# Building a minibinder against a HicB family protein, one variant at a time

The target is a HicB family protein; the sequence used here may be just one domain of it.

Target sequence: MRDTAAVIHRNGQGSPDYVIVLTFEFSQESNQWVGLCLELGTSTFGDTLEQTRLELQEAVELQLNEVERLGYIEDYLAENHVRAVPIDAVTTSGFAVAGDIR

Starting minibinder sequence: MSEKDRENLIAIRDLLYNYVVLGKPISIEGLEEAVSRLNAMPKKFKPPYELVHGTLDEKLDENDELTRKFAKYALKSVIYNLRQ

Predicted structure:
Amino acid sequence: MRDTAAVIHRNGQGSPDYVIVLTFEFSQESNQWVGLCLELGTSTFGDTLEQTRLELQEAVELQLNEVERLGYIEDYLAENHVRAVPIDAVTTSGFAVAGDIR
Amino acid sequence: MSEKDRENLIAIRDLLYNYVVLGKPISIEGLEEAVSRLNAMPKKFKPPYELVHGTLDEKLDENDELTRKFAKYALKSVIYNLRQ
Repeated sequence: MRDTAAVIHRNGQGSPDYVIVLTFEFSQESNQWVGLCLELGTSTFGDTLEQTRLELQEAVELQLNEVERLGYIEDYLAENHVRAVPIDAVTTSGFAVAGDIR
Repeated sequence: MSEKDRENLIAIRDLLYNYVVLGKPISIEGLEEAVSRLNAMPKKFKPPYELVHGTLDEKLDENDELTRKFAKYALKSVIYNLRQ
């Protein structure tokens, strides 16, 4: 099962900068759920789909925030082929495109 | 994955398992070795490991909640990759 995740970045300097769109894939293995972020390679597992989703979200947030704190965020996103969409471009399109529910 | 990559993942798992799963103390040397082995892995195995690398550039503290979360995350990623 695949979900689209929108992650909103705010610059610690007080202005929102961009949104990135990631793909989370969930599958059931040996009575556990496995979660994978396809773009970043982040993976985890848990007892339920909901718990696995929350844990994957936390892991991705922690990773992105630490990479940014260390000053690598632009290179990291480019290396993993992740596009950043400016916040204004998202909000000025009229309707926000909801992530795919699959 | 290569036999060397698998052996390295196993070593990381063993270093982190007692700390993350069993709640036992881990030495600074053990954390440093785990991070060093993580950073030696091919890029496709690395995504969660940059968090731990960044933490080590400043300091390590086995009682720090952020360190525990990164270790938990790294361990789960290692276990996932060993299952593949």

Every structure and every binding outcome below is computed, taken from how a structure prediction model rates the interface, and nothing has been measured.

## 1. H53R

The first variant has one replacement, H53R, in helix 3 of the binder. It is a better predicted binder than the starting design, so R53 is carried forward.

The contacts only partly explain this. Neither H53 nor R53 holds a steady contact with the target. The gains are on helix 4 of the binder, where K69 now packs against the target's E58 and Y73 reaches the target's L62. Arginine brings a full positive charge, which may suit a target surface rich in glutamate, but that is an inference.

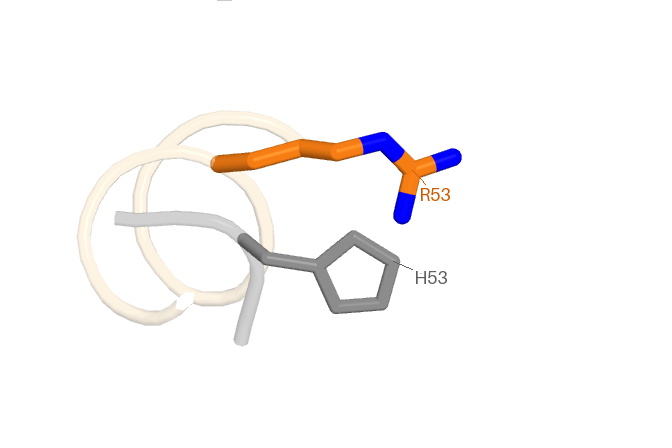
Close-up of H53R, with the old side chain in gray and the new one in orange; no target residue is close enough to be drawn. Each close-up shows one of several predicted models, with close polar atoms joined by dashes; only those that persist from model to model count as bonds in the text.

## 2. Y73M

Next is Y73M, in helix 4 of the binder. This variant is less likely to bind, by the model, and the parent sequence keeps Y73.

In the parent sequence, Y73 lies against the target's E55, E58, A59 and L62, and also hydrogen-bonds to E58. M73 keeps only the contact with A59. Methionine is greasy enough for the alanine, but it has no hydroxyl and no aromatic ring, which probably accounts for the loss. The packing of the binder's K69 on E58 goes too.

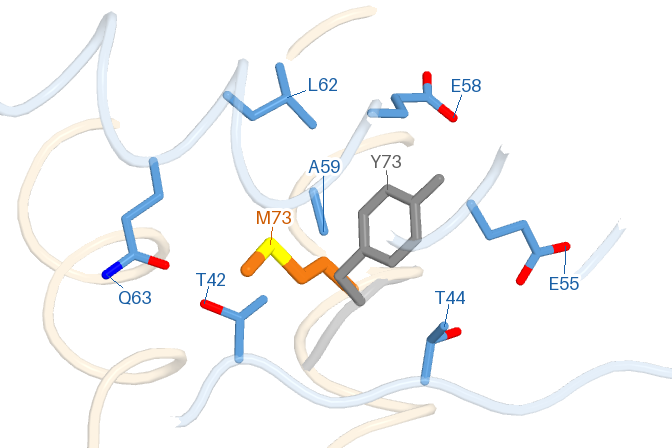
Close-up of Y73M with the target's T42, T44, E55, E58, A59, L62 and Q63.

## 3. K76R

K76R swaps one positively charged side chain for another, again in helix 4 of the binder. The variant comes out behind in the prediction, and K76 stays.

The contacts don't explain why. K76 packs on the target's F45, hydrogen-bonds to the backbone of F45 and forms a salt bridge with E55. R76 keeps all of that and adds packing and a hydrogen bond to T44. On paper this looks like an improvement, so a longer contact list doesn't guarantee a better prediction.

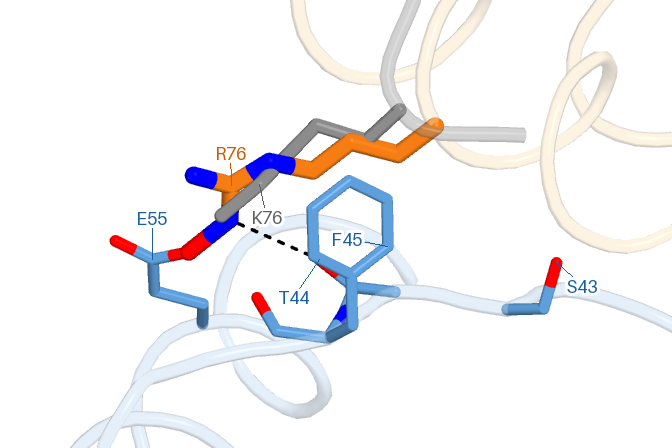
Close-up of K76R with the target's S43, T44, F45 and E55.

## 4. E58D/K69M/F70W

Three replacements come together here: E58D in helix 3 of the binder, and K69M and F70W in helix 4. The variant is a far poorer predicted binder, and none of them is kept.

In the parent sequence, the binder's E58 pairs with the target's R69, K69 pairs with the target's E58, and F70 packs on L62 and E66. The model finds no reliable placement for the variant, so its new contacts can't be read. K69M removes a charge that faces a glutamate, a plausible contributor, but the three effects can't be separated.

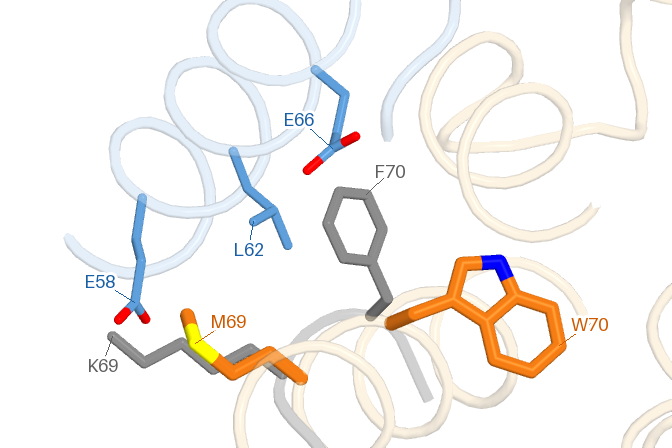
Close-up of K69M and F70W with the target's E58, L62 and E66.

## 5. R83Y

R83Y sits near the end of helix 4 of the binder. By the model, this variant is less likely to bind than the parent sequence, which keeps R83.

R83 hydrogen-bonds to the target's Q32, while Y83 makes no steady contact at all. Losing that polar partner is the simplest reading. Two contacts elsewhere also disappear: the hydrogen bond from the binder's T55 to the target's E66, and the packing of K69 on E58.

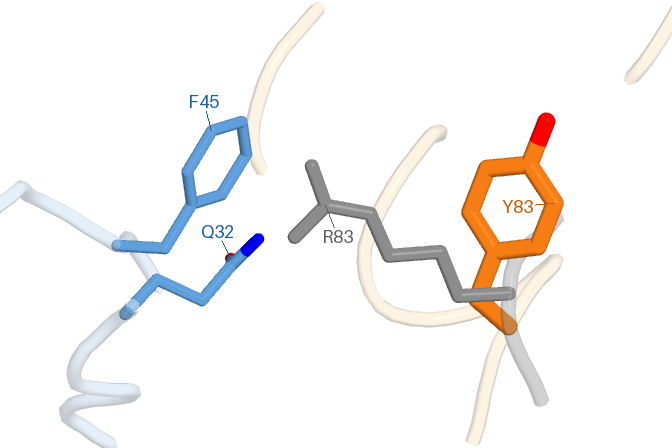
Close-up of R83Y with the target's Q32 and F45.

## 6. K76S

Position 76 of the binder comes up again, this time as K76S. The variant falls far behind in the prediction, and the parent sequence is unchanged.

Serine is short and uncharged, so it can't replace the lysine's salt bridge with the target's E55, and it has little to lay against F45. That probably explains why it does much worse than K76R, which kept the charge. The model gives no trustworthy docking for S76, so its actual contacts are unknown.

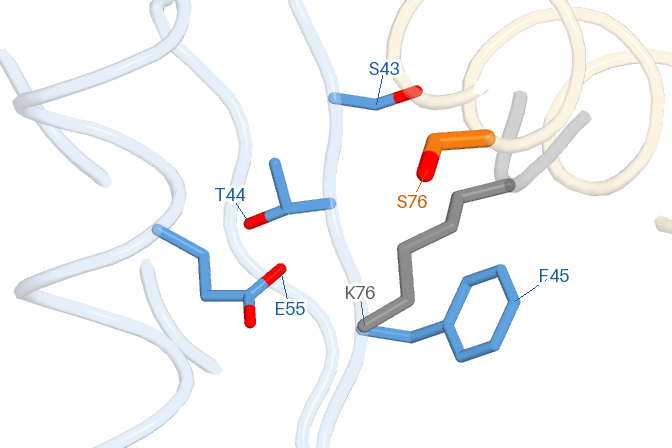
Close-up of K76S with the target's S43, T44, F45 and E55.

## 7. P47Y/L66N/Y73R

This variant combines P47Y in helix 3 of the binder with L66N and Y73R in helix 4. It is far less likely to bind, by the model, and all three replacements are dropped.

P47 packs on the target's L40, L66 makes only marginal contact with L62 and E66, and Y73 has the broad contact described in the second trial. Y73R gives up an aromatic ring that lies against A59 and L62, which may hurt. With three changes at once and no dependable pose, the blame can't be assigned.

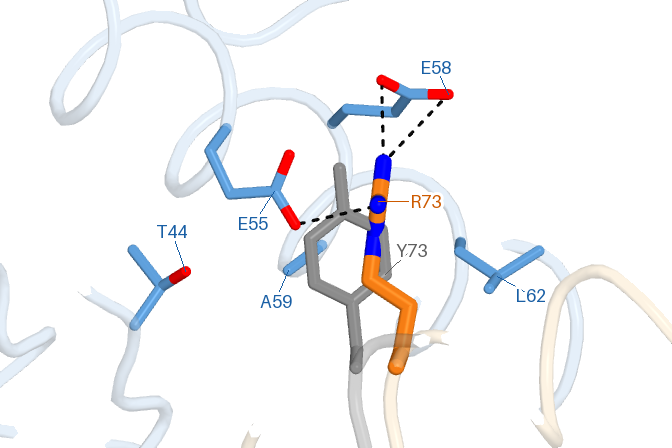
Close-up of Y73R with the target's T44, E55, E58, A59 and L62.

## 8. Y73G

Y73G removes the whole side chain at position 73 in helix 4 of the binder. The result is a much poorer predicted binder, and Y73 remains in the parent sequence.

Glycine has nothing to pack on the target's E55, E58, A59 and L62, and no side chain to hydrogen-bond to E58. Y73M, which kept some greasy bulk, lost less. Glycine also tends to loosen helices, which could add to the damage. No confident placement is predicted.

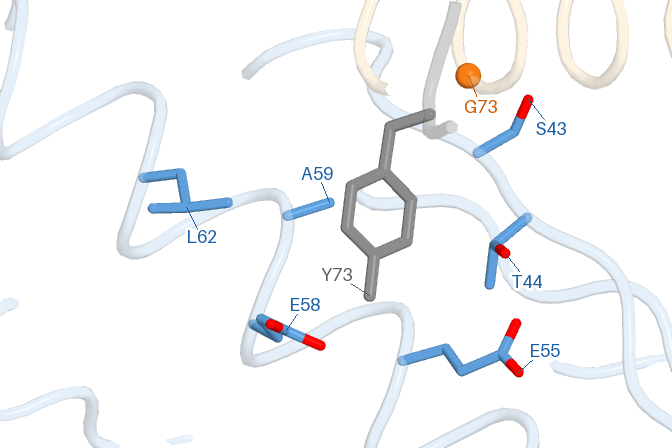
Close-up of Y73G with the target's S43, T44, E55, E58, A59 and L62.

## 9. L51F/Y73F/K76E

The replacements here are L51F in helix 3 of the binder, with Y73F and K76E in helix 4. Together they put the variant far behind in the prediction, and the parent sequence stands.

L51 packs on the target's Q63 and V67. Y73F keeps the ring but loses the hydroxyl that can hydrogen-bond to E58. K76E reverses a charge, setting a glutamate where a lysine had paired with the target's E55. That repulsion is a likely contributor, though no replacement was tested alone here, and the model offers no clear pose.

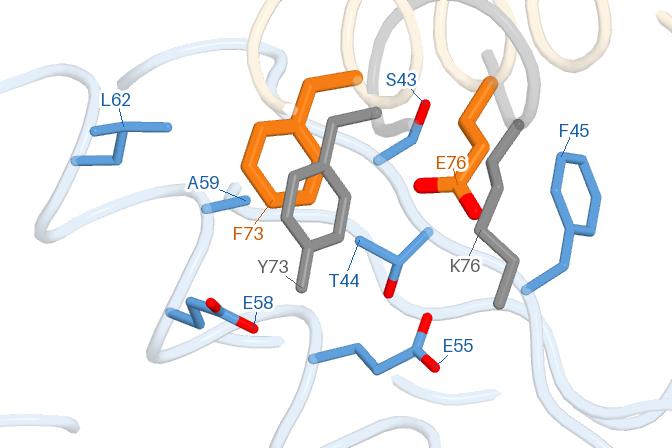
Close-up of Y73F and K76E with the target's S43, T44, F45, E55, E58, A59 and L62.

## 10. L66Y/K72S/K76Y

All three replacements, L66Y, K72S and K76Y, are in helix 4 of the binder. This is another far poorer predicted binder, and nothing is carried forward.

In the parent sequence, both K72 and K76 form salt bridges with the target's E55. The variant removes both positive charges, leaving that glutamate without either partner, which probably matters. L66 had little contact to lose, but the effect of a tyrosine there can't be separated from the rest.

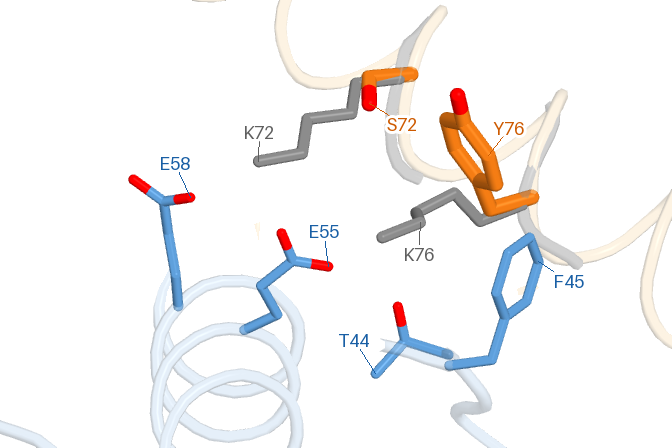
Close-up of K76Y and K72S, with the variant laid onto the earlier design's pose, and the target's T44, F45, E55 and E58.

## 11. K72E

K72E tests position 72 in helix 4 of the binder by itself. The variant is less likely to bind, by the model, and K72 is retained.

The lysine forms a salt bridge with the target's E55. A glutamate would face that residue with the same negative charge, so attraction probably turns to repulsion. The prediction is too uncertain to show where E72 ends up.

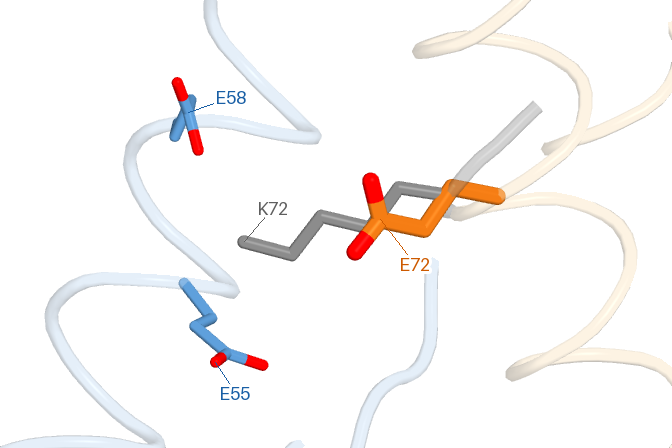
Close-up of K72E with the target's E55 and E58.

## 12. K69F

K69F is a single replacement in helix 4 of the binder. It comes out far behind in the prediction, so K69 stays.

K69 pairs with the target's E58 and also packs on E58 and L62. Phenylalanine could in principle suit the leucine, but it carries no charge for the glutamate. Losing the salt bridge is the likeliest reason, though without a confident pose the new contacts remain unseen.

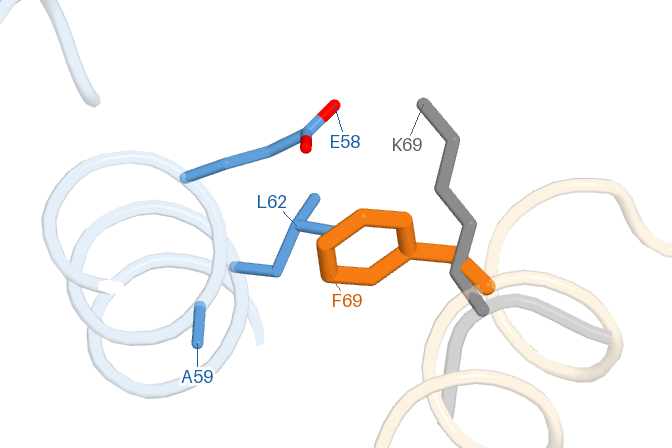
Close-up of K69F with the target's E58, A59 and L62.

## 13. L51T/K69M/K72R

This variant joins L51T in helix 3 of the binder to K69M and K72R in helix 4. It is a much poorer predicted binder, and the parent sequence doesn't change.

K72R preserves the positive charge near the target's E55. K69M, however, removes the one that pairs with E58, and L51T trades a greasy side chain on Q63 and V67 for a smaller, more polar one. Either loss could contribute, but this trial can't rank them.

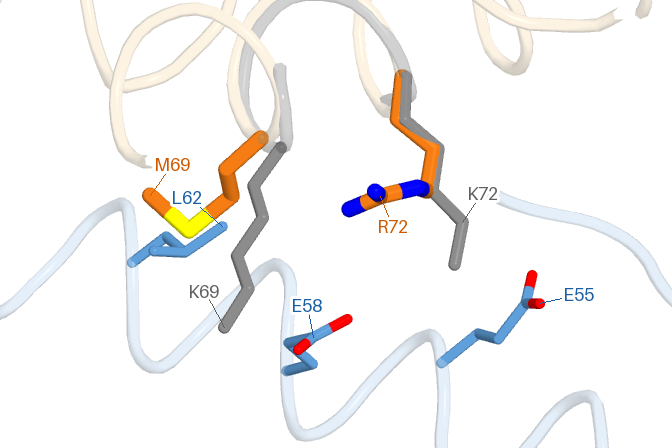
Close-up of K69M and K72R, with the variant laid onto the earlier design's pose, and the target's E55, E58 and L62.

## 14. K69Y

K69Y places a tyrosine at position 69 in helix 4 of the binder. By the model, the variant is far less likely to bind, and K69 is kept once more.

Tyrosine has a polar hydroxyl, which phenylalanine lacks, yet the outcome is similarly poor. Both replacements remove the positive charge facing the target's E58, which fits the idea that this charge is what matters. Again, no reliable pose is available to check.

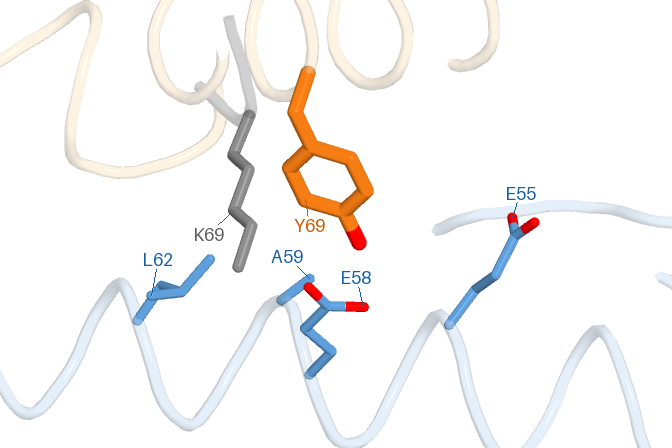
Close-up of K69Y with the target's E55, E58, A59 and L62.

## 15. P47M

P47M is a single replacement in helix 3 of the binder. The variant comes out far ahead in the prediction, and M47 joins R53 in the parent sequence.

The direct contacts don't explain it: P47 packed on the target's L40, while M47 touches nothing steadily. The gains are next door, where the binder's K46 hydrogen-bonds to the backbone of L38 and E50 packs on E66 and V67. Some contacts made by T55 and K69 are lost. A small shift in how the binder sits might link these changes, but that is a guess.

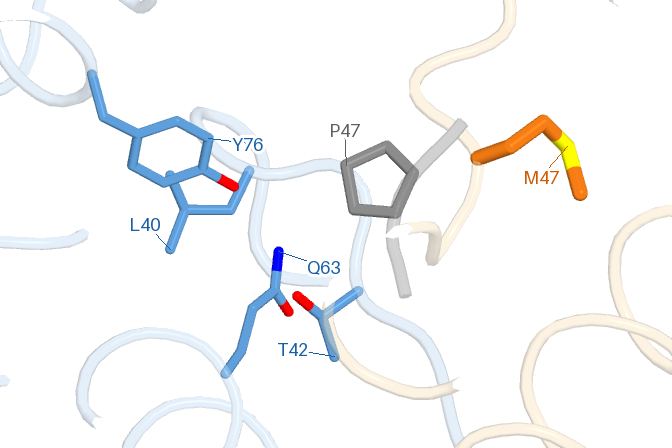
Close-up of P47M with the target's L40, T42, Q63 and Y76.

## 16. A11L/M47P/E50F

A11L is in helix 1 of the binder, while M47P, which restores the starting proline, and E50F are in helix 3. This variant is a better predicted binder than its parent, and all three replacements are carried forward.

F50 packs on the target's Q63, V67, L70 and Y76, where E50 had packed on E66, V67 and Y76 and hydrogen-bonded to Y76. An aromatic ring is a natural match for that greasier patch. P47 now packs on G41, T42 and Q63, and L11 touches nothing on the target. The gain belongs to the set, since none was tested alone.

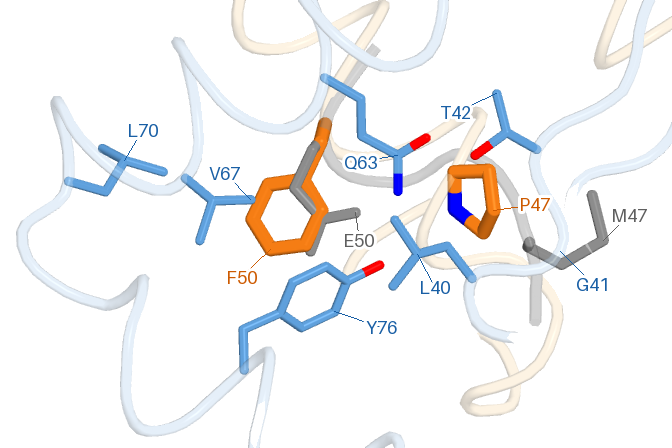
Close-up of E50F and M47P with the target's L40, G41, T42, Q63, V67, L70 and Y76.

## 17. N39D/F50E/R53H

N39D is in helix 2 of the binder. F50E and R53H, both in helix 3, restore the starting residues at their positions. The variant is far less likely to bind, by the model, and the parent sequence keeps N39, F50 and R53.

E50 packs only on the target's V67 and hydrogen-bonds to Y72, so most of the ring's packing is gone, a probable contributor. H53 still reaches E66 and L70. Position 39 has no steady contact either way. The three effects remain entangled.

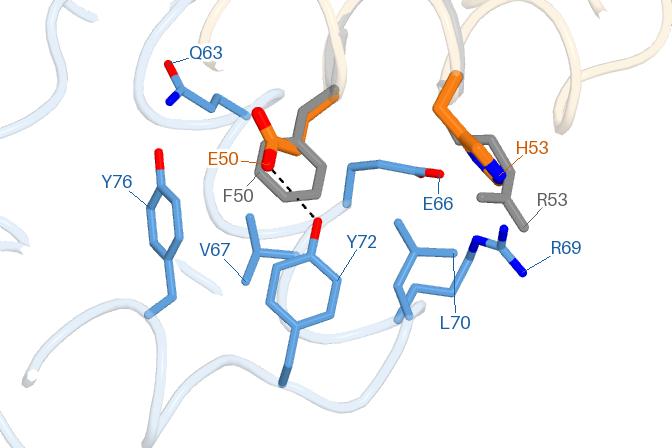
Close-up of F50E and R53H with the target's Q63, E66, V67, R69, L70, Y72 and Y76.

## 18. F50L/L66F/K76R

The replacements are F50L in helix 3 of the binder, and L66F and K76R in helix 4. The variant falls far behind in the prediction, and none is adopted.

L50 packs on the target's V67, Y72 and Y76 but loses Q63 and L70, perhaps because leucine is smaller than phenylalanine. F66 packs on L62, and R76 again keeps the lysine's contacts while adding T44. K76R also fell behind when tested alone on an earlier parent, so F50L can't take all the blame.

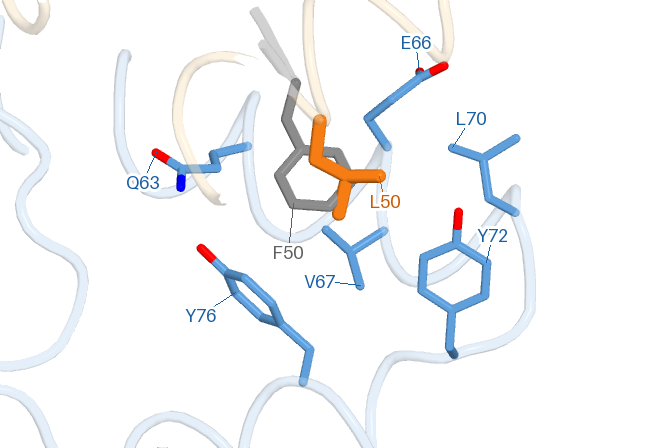
Close-up of F50L with the target's Q63, E66, V67, L70, Y72 and Y76.

## The final sequence

The best predicted design is the variant from trial 16. It differs from the start by A11L, E50F and H53R, and comes out far ahead of it in the prediction.

Final minibinder sequence: MSEKDRENLILIRDLLYNYVVLGKPISIEGLEEAVSRLNAMPKKFKPPYFLVRGTLDEKLDENDELTRKFAKYALKSVIYNLRQ

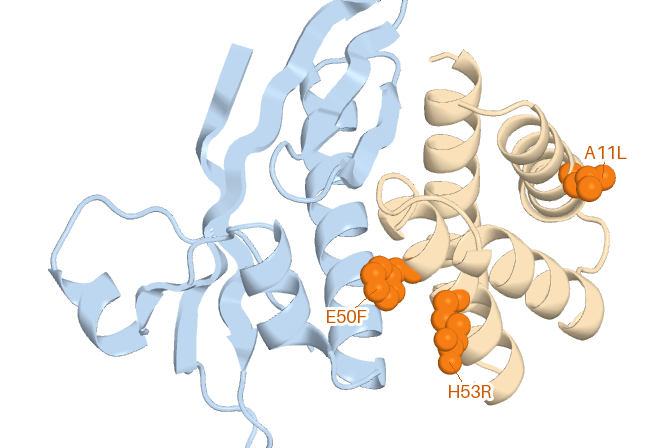
The whole final complex, with the target in pale blue, the binder in pale orange, and the side chains that differ from the start as orange spheres.

## What this target wants from a binder

The predictions favor a binder whose helix 4 carries positive charge toward the target's acidic helix. K69 faces E58, while K72 and K76 face E55. At 69, every uncharged replacement did far worse, including two tested alone. At 72, reversing the charge hurt. At 76, lysine did better than arginine and much better than serine, so charge matters but isn't the whole story.

Position 73 favors tyrosine, which combines a ring for A59 and L62 with a hydrogen bond to E58. Methionine and glycine both did worse alone. Phenylalanine was tried only in company, so the hydroxyl's own value is unsettled. R83, with its polar link to Q32 in the earlier parent, also looks worth keeping over tyrosine.

On helix 3, a large aromatic at 50 seems to suit the patch around Q63, V67, L70 and Y76, though every test there included other changes. Position 47 is less clear: methionine helped beside E50, yet proline returned in the better set with F50. L51, E58 and F70 make sensible contacts, but were never varied alone.

What to avoid, by these predictions, is removing or reversing the lysine charges, or shrinking Y73.